# Side-chain substitutions in a minibinder against bacterial glyceraldehyde-3-phosphate dehydrogenase

This site on the glycolytic enzyme glyceraldehyde-3-phosphate dehydrogenase mixes exposed hydrocarbon with charged side chains and backbone polar groups. A binder has to cover the first without stranding the others away from water. The starting design was a helical minibinder of 67 residues. Nothing here was made or assayed; all structures and binding effects are predictions.

Target sequence: MGSCTTNCLAPIVKILQKEFGIEYGLMTTIHSFTNDQVVLDEPHKDLRRARAAAISMIPTTTGAAKAISEVIPELKGKLDGLAIRVPTPNVSLVDFVATLSTKTTKEDINKRFKEYAEGPMKGILACSEEPLVSRDFNGNSHSSIVDMDNTTVIGGNMIKVLSWYDNEWGFSNRMFDLLSFVMK

Starting binder: QEGKISKEELAELLLMMADYAEKNGLSEEEEEEYYEFFKEVAKYHFPDDDDYFNAWLFFMSFMNYYQ

Backbone model:
């Protein structure tokens, strides 16, 4: 089963696998918090304790990274991840770390992301070159928005990519995209 | 065989599936049934790996909305 986290990570993984090869990858999603963080406290102190619980960071399990092997079988057993829920509504951030099979640079990785965002993955993937924060991506319709300034490469083959996504946006566009793709 | 339907029939089925999900939501069993249906028809209609990936991504985005 898919998730917004999977939809954000999958384009990144597809590009990295196709262009460079992935040996292993680990994802952390810094995820907007959900209703499962309900605090059951005394009524008059609820606002203070609710706010305290809403500022907690909570590690949770996710199958989002492993789910990609359903569509990219070469990566079965090579991807894993977790979520850390943080008290930020709406927008979440994928932090993906991987070892690549070929050596590359920040500039080359970002160039490939731009090429796909302007070509085969237009409307799905976007790239941000500005020093923006999570609120700036609220309402963005793309499934995955690469934060290009934060792409990091160490040793030529150990990489980190950050990508933003809005949990509550983009759904109508994806159904239209699917129907258009079927009818092509 | 269910995977071997016309593009027009597939589009109509997808619209019906979206309408059902919007009105009723999907149980975990229904999500799995929708996903198995997708896998059968997508293999027939999108044999190229890149096309299959894109179709898969669009479908999973649709499924996430109705969870």
């Amino acid at each position: 089963m898919g998730s917004c986290t999977t939809n954000c990570l999958a384009p990144i993984v597809k590009i990295l696998q196709k262009e460079f090869g992935i040996e292993y990858g680990l994802m952390t999603t810094i995820h907007s918090f959900t209703n499962d963080q309900v605090v059951l406290d005394e009524p008059h102190k609820d606002l203070r304790r609710a706010r305290a619980a809403a500022i907690s960071m909570i590690p949770t399990t996710t199958g989002a990274a492993k789910a990609i092997s359903e569509v990219i079988p070469e990566l079965k057993g090579k991807l894993d991840g977790l979520a850390i829920r943080v008290p930020t509504p709406n927008v979440s951030l994928v932090d993906f770390v991987a070892t690549l099979s070929t050596k590359t640079t920040k500039e080359d990785i970002n160039k490939r992301f731009k090429e796909y965002a302007e070509g085969p993955m237009k409307g799905i993937l976007a790239c941000s070159e500005e020093p923006l924060v999570s609120r700036d991506f609220n309402g963005n319709s793309h499934s995955s928005i690469v934060d290009m300034d934060n792409t990091t490469v160490i040793g030529g083959n150990m990489i980190k990519v950050l990508s933003w996504y809005d949990n509550e946006w983009g759904f109508s566009n994806r159904m239209f995209d699917l129907l258009s793709f079927v009818m092509k | 065989q269910e995977g071997k339907i016309s593009k027009e029939e597939l589009a109509e089925l997808l619209l019906m599936m979206a309408d059902y999900a919007e009105k009723n939501g999907l149980s975990e069993e229904e999500e799995e049934e929708y996903y198995e249906f997708f896998k059968e028809v997508a293999k027939y209609h999108f044999p190229d790996d890149d096309d299959y990936f894109n179709a898969w991504l669009f479908f999973m985005s649709f499924m996430n909305y109705y969870q």

Each variant was built on, and compared with, the best design so far, called the reference. Substitutions always refer to the binder.

## 1. Y52D + S61Y

In the binder's third helix, Tyr52 lay against target Val71, while Ser61 hydrogen-bonded to target Asn7 and touched Arg174. The pair was predicted to reduce affinity, and the variant could not be placed reliably. Aspartate may have suited the valine poorly, or tyrosine may have crowded the serine's space.

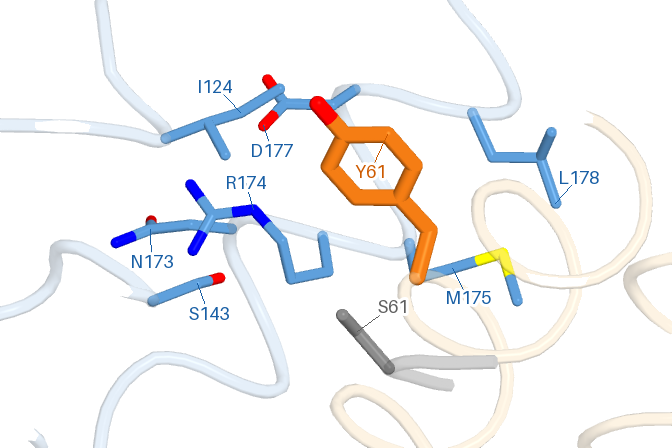
S61Y, laid onto the earlier design's pose near target Ile124, Arg174 and Asp177, with the old side chain gray, the new one orange and target residues blue. Each close-up shows one of several predicted models, with close polar atoms joined by dashes; the text counts only contacts that most of the models share.

## 2. A18K + Y52F + F58Y

Binder Ala18, in the first helix, touched target Met175. Tyr52 met target Val71, and Phe58 sat among target Ile124, Arg174, Asp177, Leu178 and Phe181. The modelled interaction kept the strength of the reference. Lys18 also reached target Phe176, Phe52 retained Val71, and Tyr58 lost only Arg174. The hydroxyl at 52 appeared dispensable, though offsetting effects were possible. The reference stayed.

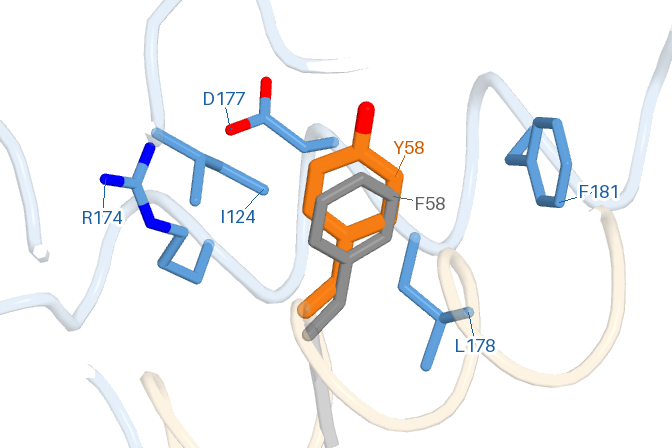
F58Y among target Ile124, Arg174, Asp177, Leu178 and Phe181.

## 3. K7L + K39F

Binder Lys7 hydrogen-bonded to the backbone of target Lys184, and Lys39, in the second helix, grazed target Glu70. The variant was a worse predicted binder than the reference, and its pose was uncertain. Leucine cannot donate that side-chain bond, and phenylalanine cannot complement a carboxylate, so either could have contributed.

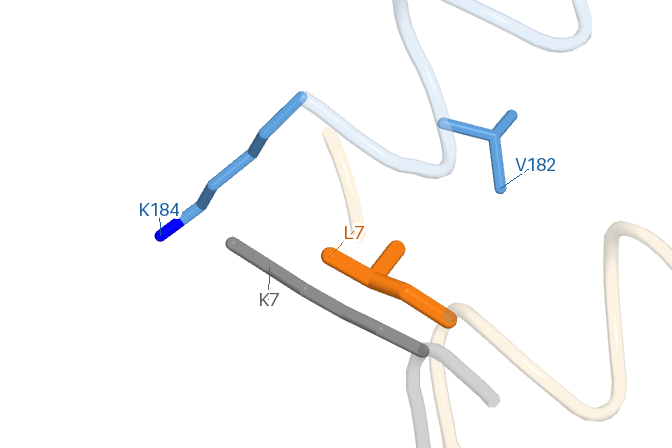
K7L beside target Val182 and Lys184.

## 4. E31M

Binder Glu31, in the second helix, had no lasting contact with the target. With E31M, computed binding came out about equal to the reference. Methionine found no partner either, which probably explained the indifference, although binder Trp56 lost touch with target Thr6. The substitution was not kept.

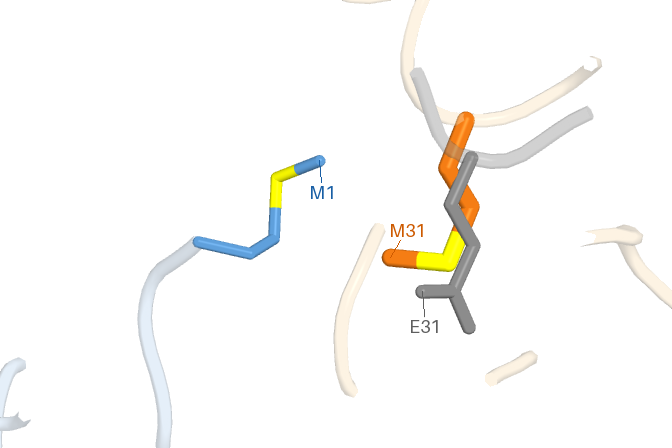
E31M with target Met1.

## 5. E8Q + F62H

Binder Glu8 rested on target Met183, and Phe62 on target Met175. Predicted binding strength seemed lower than for the reference, and no dependable pose emerged. The more polar histidine may have been a poor partner for methionine, but its effect was not separated from the loss of charge at 8.

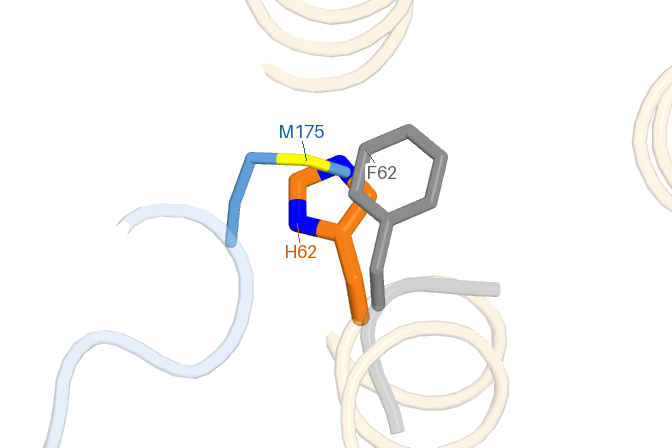
F62H beside target Met175.

## 6. E28Q

Binder Glu28, in the second helix, touched target Met1. E28Q was predicted to preserve affinity. Glutamine made no persistent contact, suggesting that this touch at the target's chain end mattered little. The reference was unchanged.

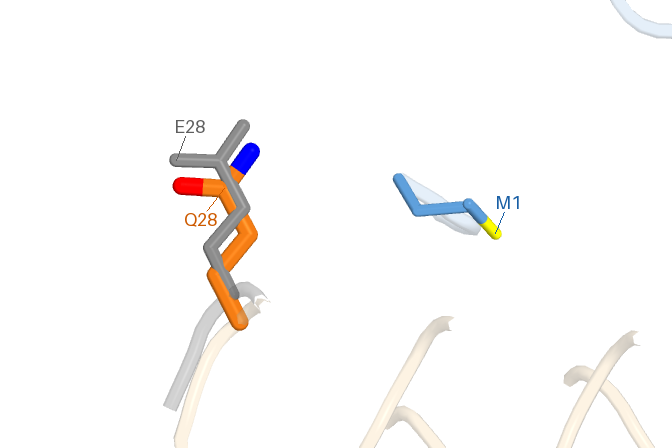
E28Q near target Met1.

## 7. F53L + M60I

Binder Phe53 nestled among target Ala10, Lys14, Val71, Ile72 and Met121, whereas Met60 only brushed target Asn7. The modelled interaction lost strength against the reference, and the binding geometry was unresolved. Leucine may have underfilled the ring's pocket, though β-branched isoleucine could also have strained the helix.

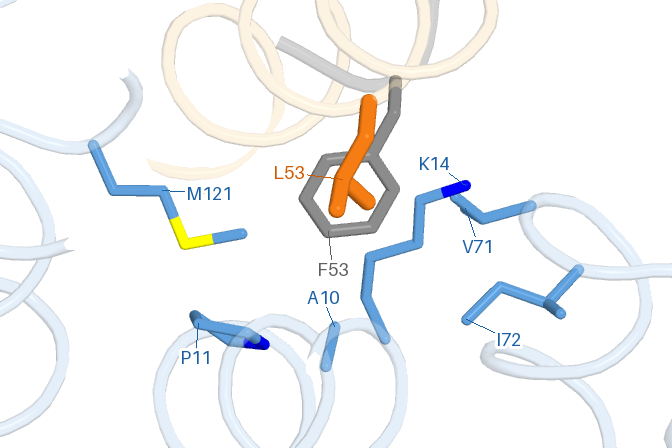
F53L among target Ala10, Pro11, Lys14, Val71, Ile72 and Met121.

## 8. E31D + F46V + F59L

Binder Glu31 had no regular target partner. Phe46, in a loop, covered target Phe181 and Val182, and Phe59 met target Leu178. The variant was expected to be a worse binder than the reference and had no trustworthy placement. Shrinking two aromatic residues plausibly left this hydrophobic patch less well covered.

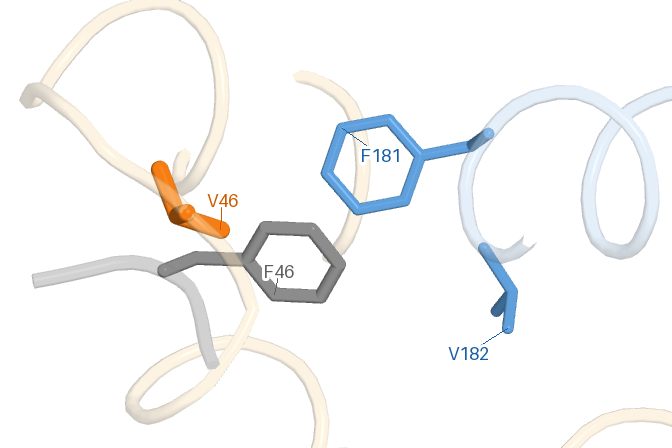
F46V beside target Phe181 and Val182.

## 9. L15F + D51K + N54D

Binder Leu15 contacted target Leu179, while Asp51 and Asn54 flanked target Phe181. With these substitutions, predicted binding came out weaker than for the reference, without a settled pose. Added bulk at 15, reversed charge at 51 or a carboxylate beside the target's ring could each have been responsible.

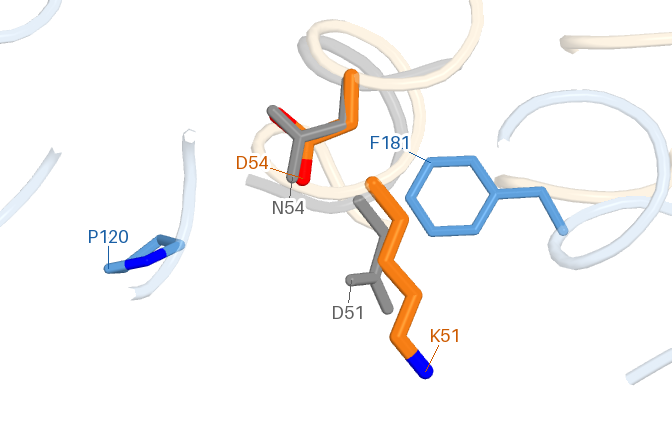
N54D and D51K near target Pro120 and Phe181.

## 10. F58M

Binder Phe58 spanned target Ile124, Arg174, Asp177, Leu178 and Phe181. Computed binding strength for F58M seemed level with the reference. Methionine gave up Ile124 and Arg174 but kept the rest, so a flexible nonpolar chain apparently sufficed. Phe58 was retained.

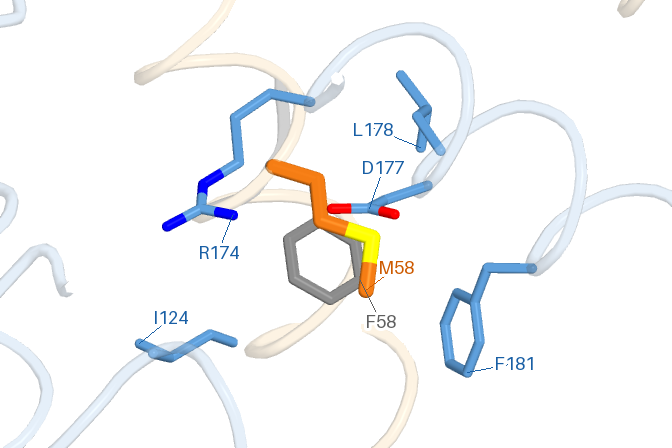
F58M with target Ile124, Arg174, Asp177, Leu178 and Phe181.

## 11. K7R

Binder Lys7 donated a hydrogen bond to the target's Lys184 backbone. K7R was predicted to preserve affinity. Arginine kept the bond and added contact with target Val182, while binder Tyr35 reached target Met1. Either cationic donor seemed adequate, and lysine stayed.

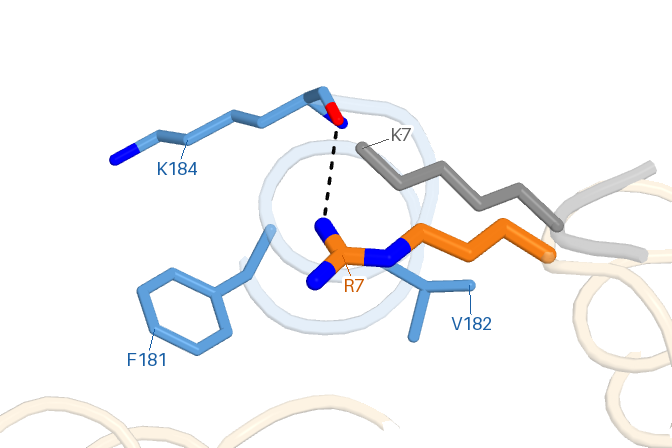
K7R near target Phe181, Val182 and Lys184.

## 12. L57M

Binder Leu57, in the third helix, lay against target Asn7, Pro11 and Ile124. The modelled interaction gained strength over the reference. Methionine touched the same residues, and binder Asn54 acquired a hydrogen bond to the target's Pro120 backbone. The unbranched chain may have let the helix seat more comfortably. This variant became the reference.

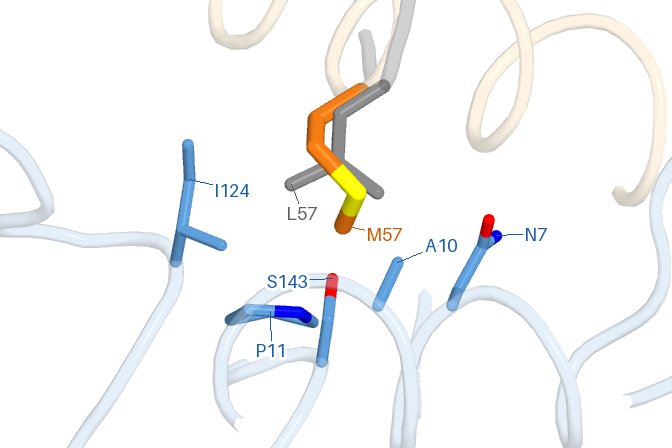
L57M among target Asn7, Ala10, Pro11, Ile124 and Ser143.

## 13. N54R + Y65R

Besides its bond to target Pro120, binder Asn54 touched target Ile124 and Phe181; Tyr65 lay on target Phe171. The variant was a better predicted binder than the reference. Both arginines kept these contacts, and Arg54 added a hydrogen bond to the target's Lys122 backbone. The salt bridge to target Lys14 passed from binder Asp50 to Asp49. Longer reach at 54 may have helped, but neither substitution was tried alone. Both were carried forward.

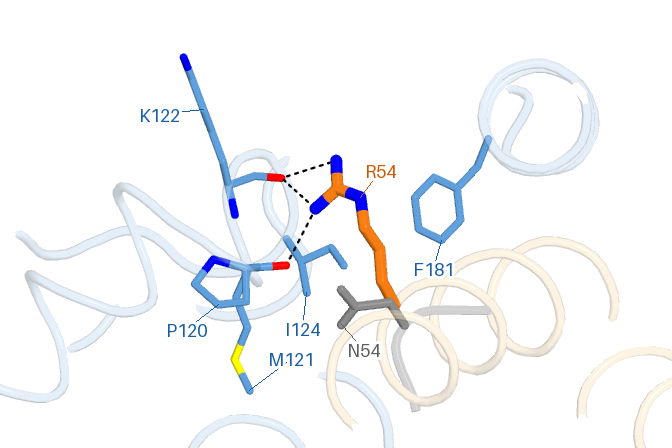
N54R with target Pro120, Met121, Lys122, Ile124 and Phe181.

## 14. R54M + M60F

Binder Arg54 bonded to the target backbone at Pro120 and Lys122 and touched Ile124 and Phe181. Met60 now met target Met1. With R54M + M60F, computed binding came out weaker than for the reference. Met54 contacted target Met121 and Phe181 without hydrogen bonds, and Phe60 met target Val71 instead. The lost bonds may have gone uncompensated, or the new ring may have disturbed nearby packing.

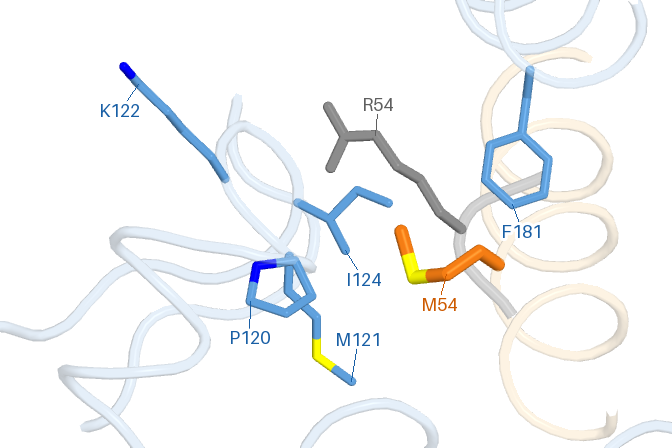
R54M with target Pro120, Met121, Lys122, Ile124 and Phe181.

## 15. F62L + Q67M

Binder Phe62 leaned on target Arg174 and Met175, and the terminal Gln67 hydrogen-bonded to the target's Gly2 backbone. Predicted binding strength seemed far lower than for the reference. Leu62 kept both partners, Met67 lost the bond and merely skimmed target Met1, and binder Ala18 parted from target Met175. Looser packing there may have contributed, but these contacts hardly explained so large a drop.

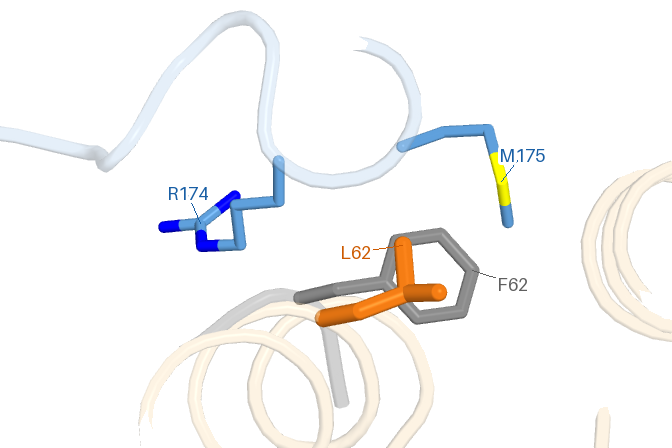
F62L beside target Arg174 and Met175.

## 16. R54I + M57Y + M63L

Binder Arg54 held its bonds to the target's Pro120 and Lys122 backbone, Met57 touched target Asn7, Pro11 and Ile124, and Met63 had no consistent partner. The combination was predicted to enhance affinity. Tyr57 kept methionine's contacts, added target Ala10, and hydrogen-bonded to target Ser143 and the Asn7 backbone. Ile54 touched only target Phe181, and Leu63 remained unengaged.

The arginine's bonds were therefore not indispensable. A ring that both packed and satisfied polar groups plausibly compensated, though it was not tried alone. The gain came despite binder Asp49 approaching the like-charged target Glu74. All three substitutions entered the reference.

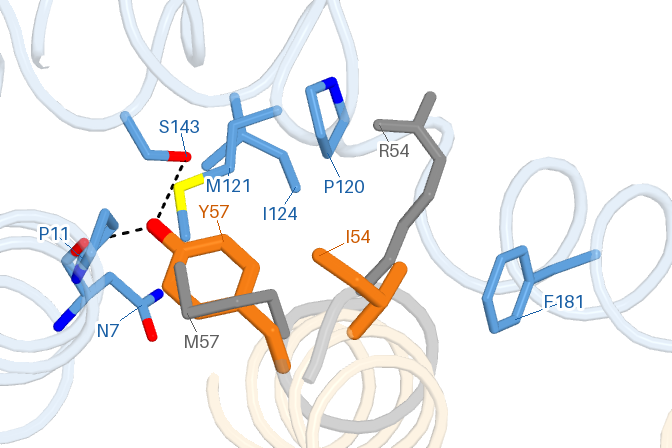
M57Y and R54I with target Asn7, Pro11, Ile124, Ser143 and Phe181.

## 17. L10F + A18Y

In the binder's first helix, Leu10 touched target Val182, and Ala18 touched target Met175. The modelled interaction gained strength over the reference. Phe10 stayed on Val182, while Tyr18 spread over target Asn173, Met175 and Phe176 and hydrogen-bonded to Asn173. Binder Lys39 also formed a salt bridge with target Glu70. Lysine at 18 had reached Phe176 without a net gain, so the ring and its hydrogen bond may have mattered, as may Phe10. Both substitutions were kept.

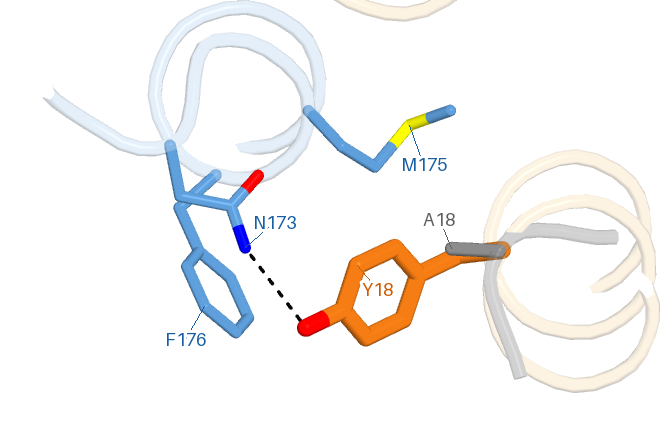
A18Y against target Asn173, Met175 and Phe176.

## What this target wants from a binder

Variant 17 was the best overall, carrying L10F + A18Y + N54I + L57Y + M63L + Y65R. It was predicted to bind far better than the starting design, with a confidently modelled interface.

Final binder: QEGKISKEEFAELLLMMYDYAEKNGLSEEEEEEYYEFFKEVAKYHFPDDDDYFIAWYFFMSFLNRYQ

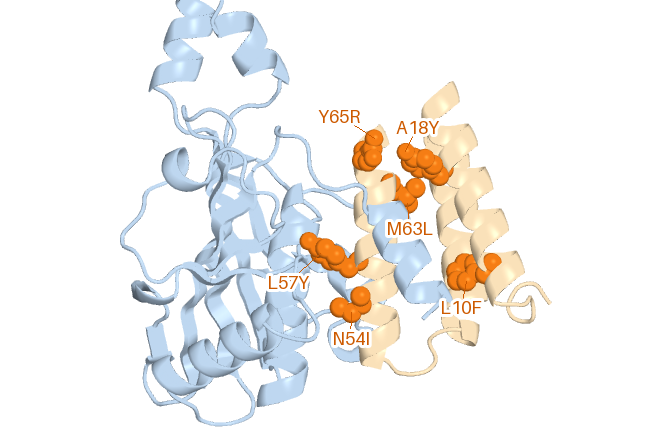
The final complex, with the target pale blue, the binder pale orange and side chains that differ from the start as orange spheres.

The predictions favored broad nonpolar coverage of the target helix from Met175 to Met183, supplied by binder Phe10, Leu14, Leu15, Phe46, Phe58, Phe59 and Phe62. Binder Phe53 filled the neighboring pocket by target Ala10 and Val71. Position 58 tolerated tyrosine or methionine, and position 54 accommodated arginine or isoleucine in suitable combinations.

Where hydrocarbon bordered polar groups, the favored designs carried tyrosine: at binder 57 for target Asn7 and Ser143, and at binder 18 for target Asn173. They also retained a cationic donor at 7, a small polar residue at 61, Gln67 for the target's Gly2 backbone, and Asp50 opposite target Lys14 and Lys18. Single substitutions at binder 28 and 31 made little predicted difference.

The predictions argued against shrinking the binder's rings at 46, 53, 59 or 62, placing aspartate at 52 or 54, enlarging Ser61, or removing hydrogen-bonding side chains at 7 and 67. Each warning came from combined substitutions, so none was established for one position alone.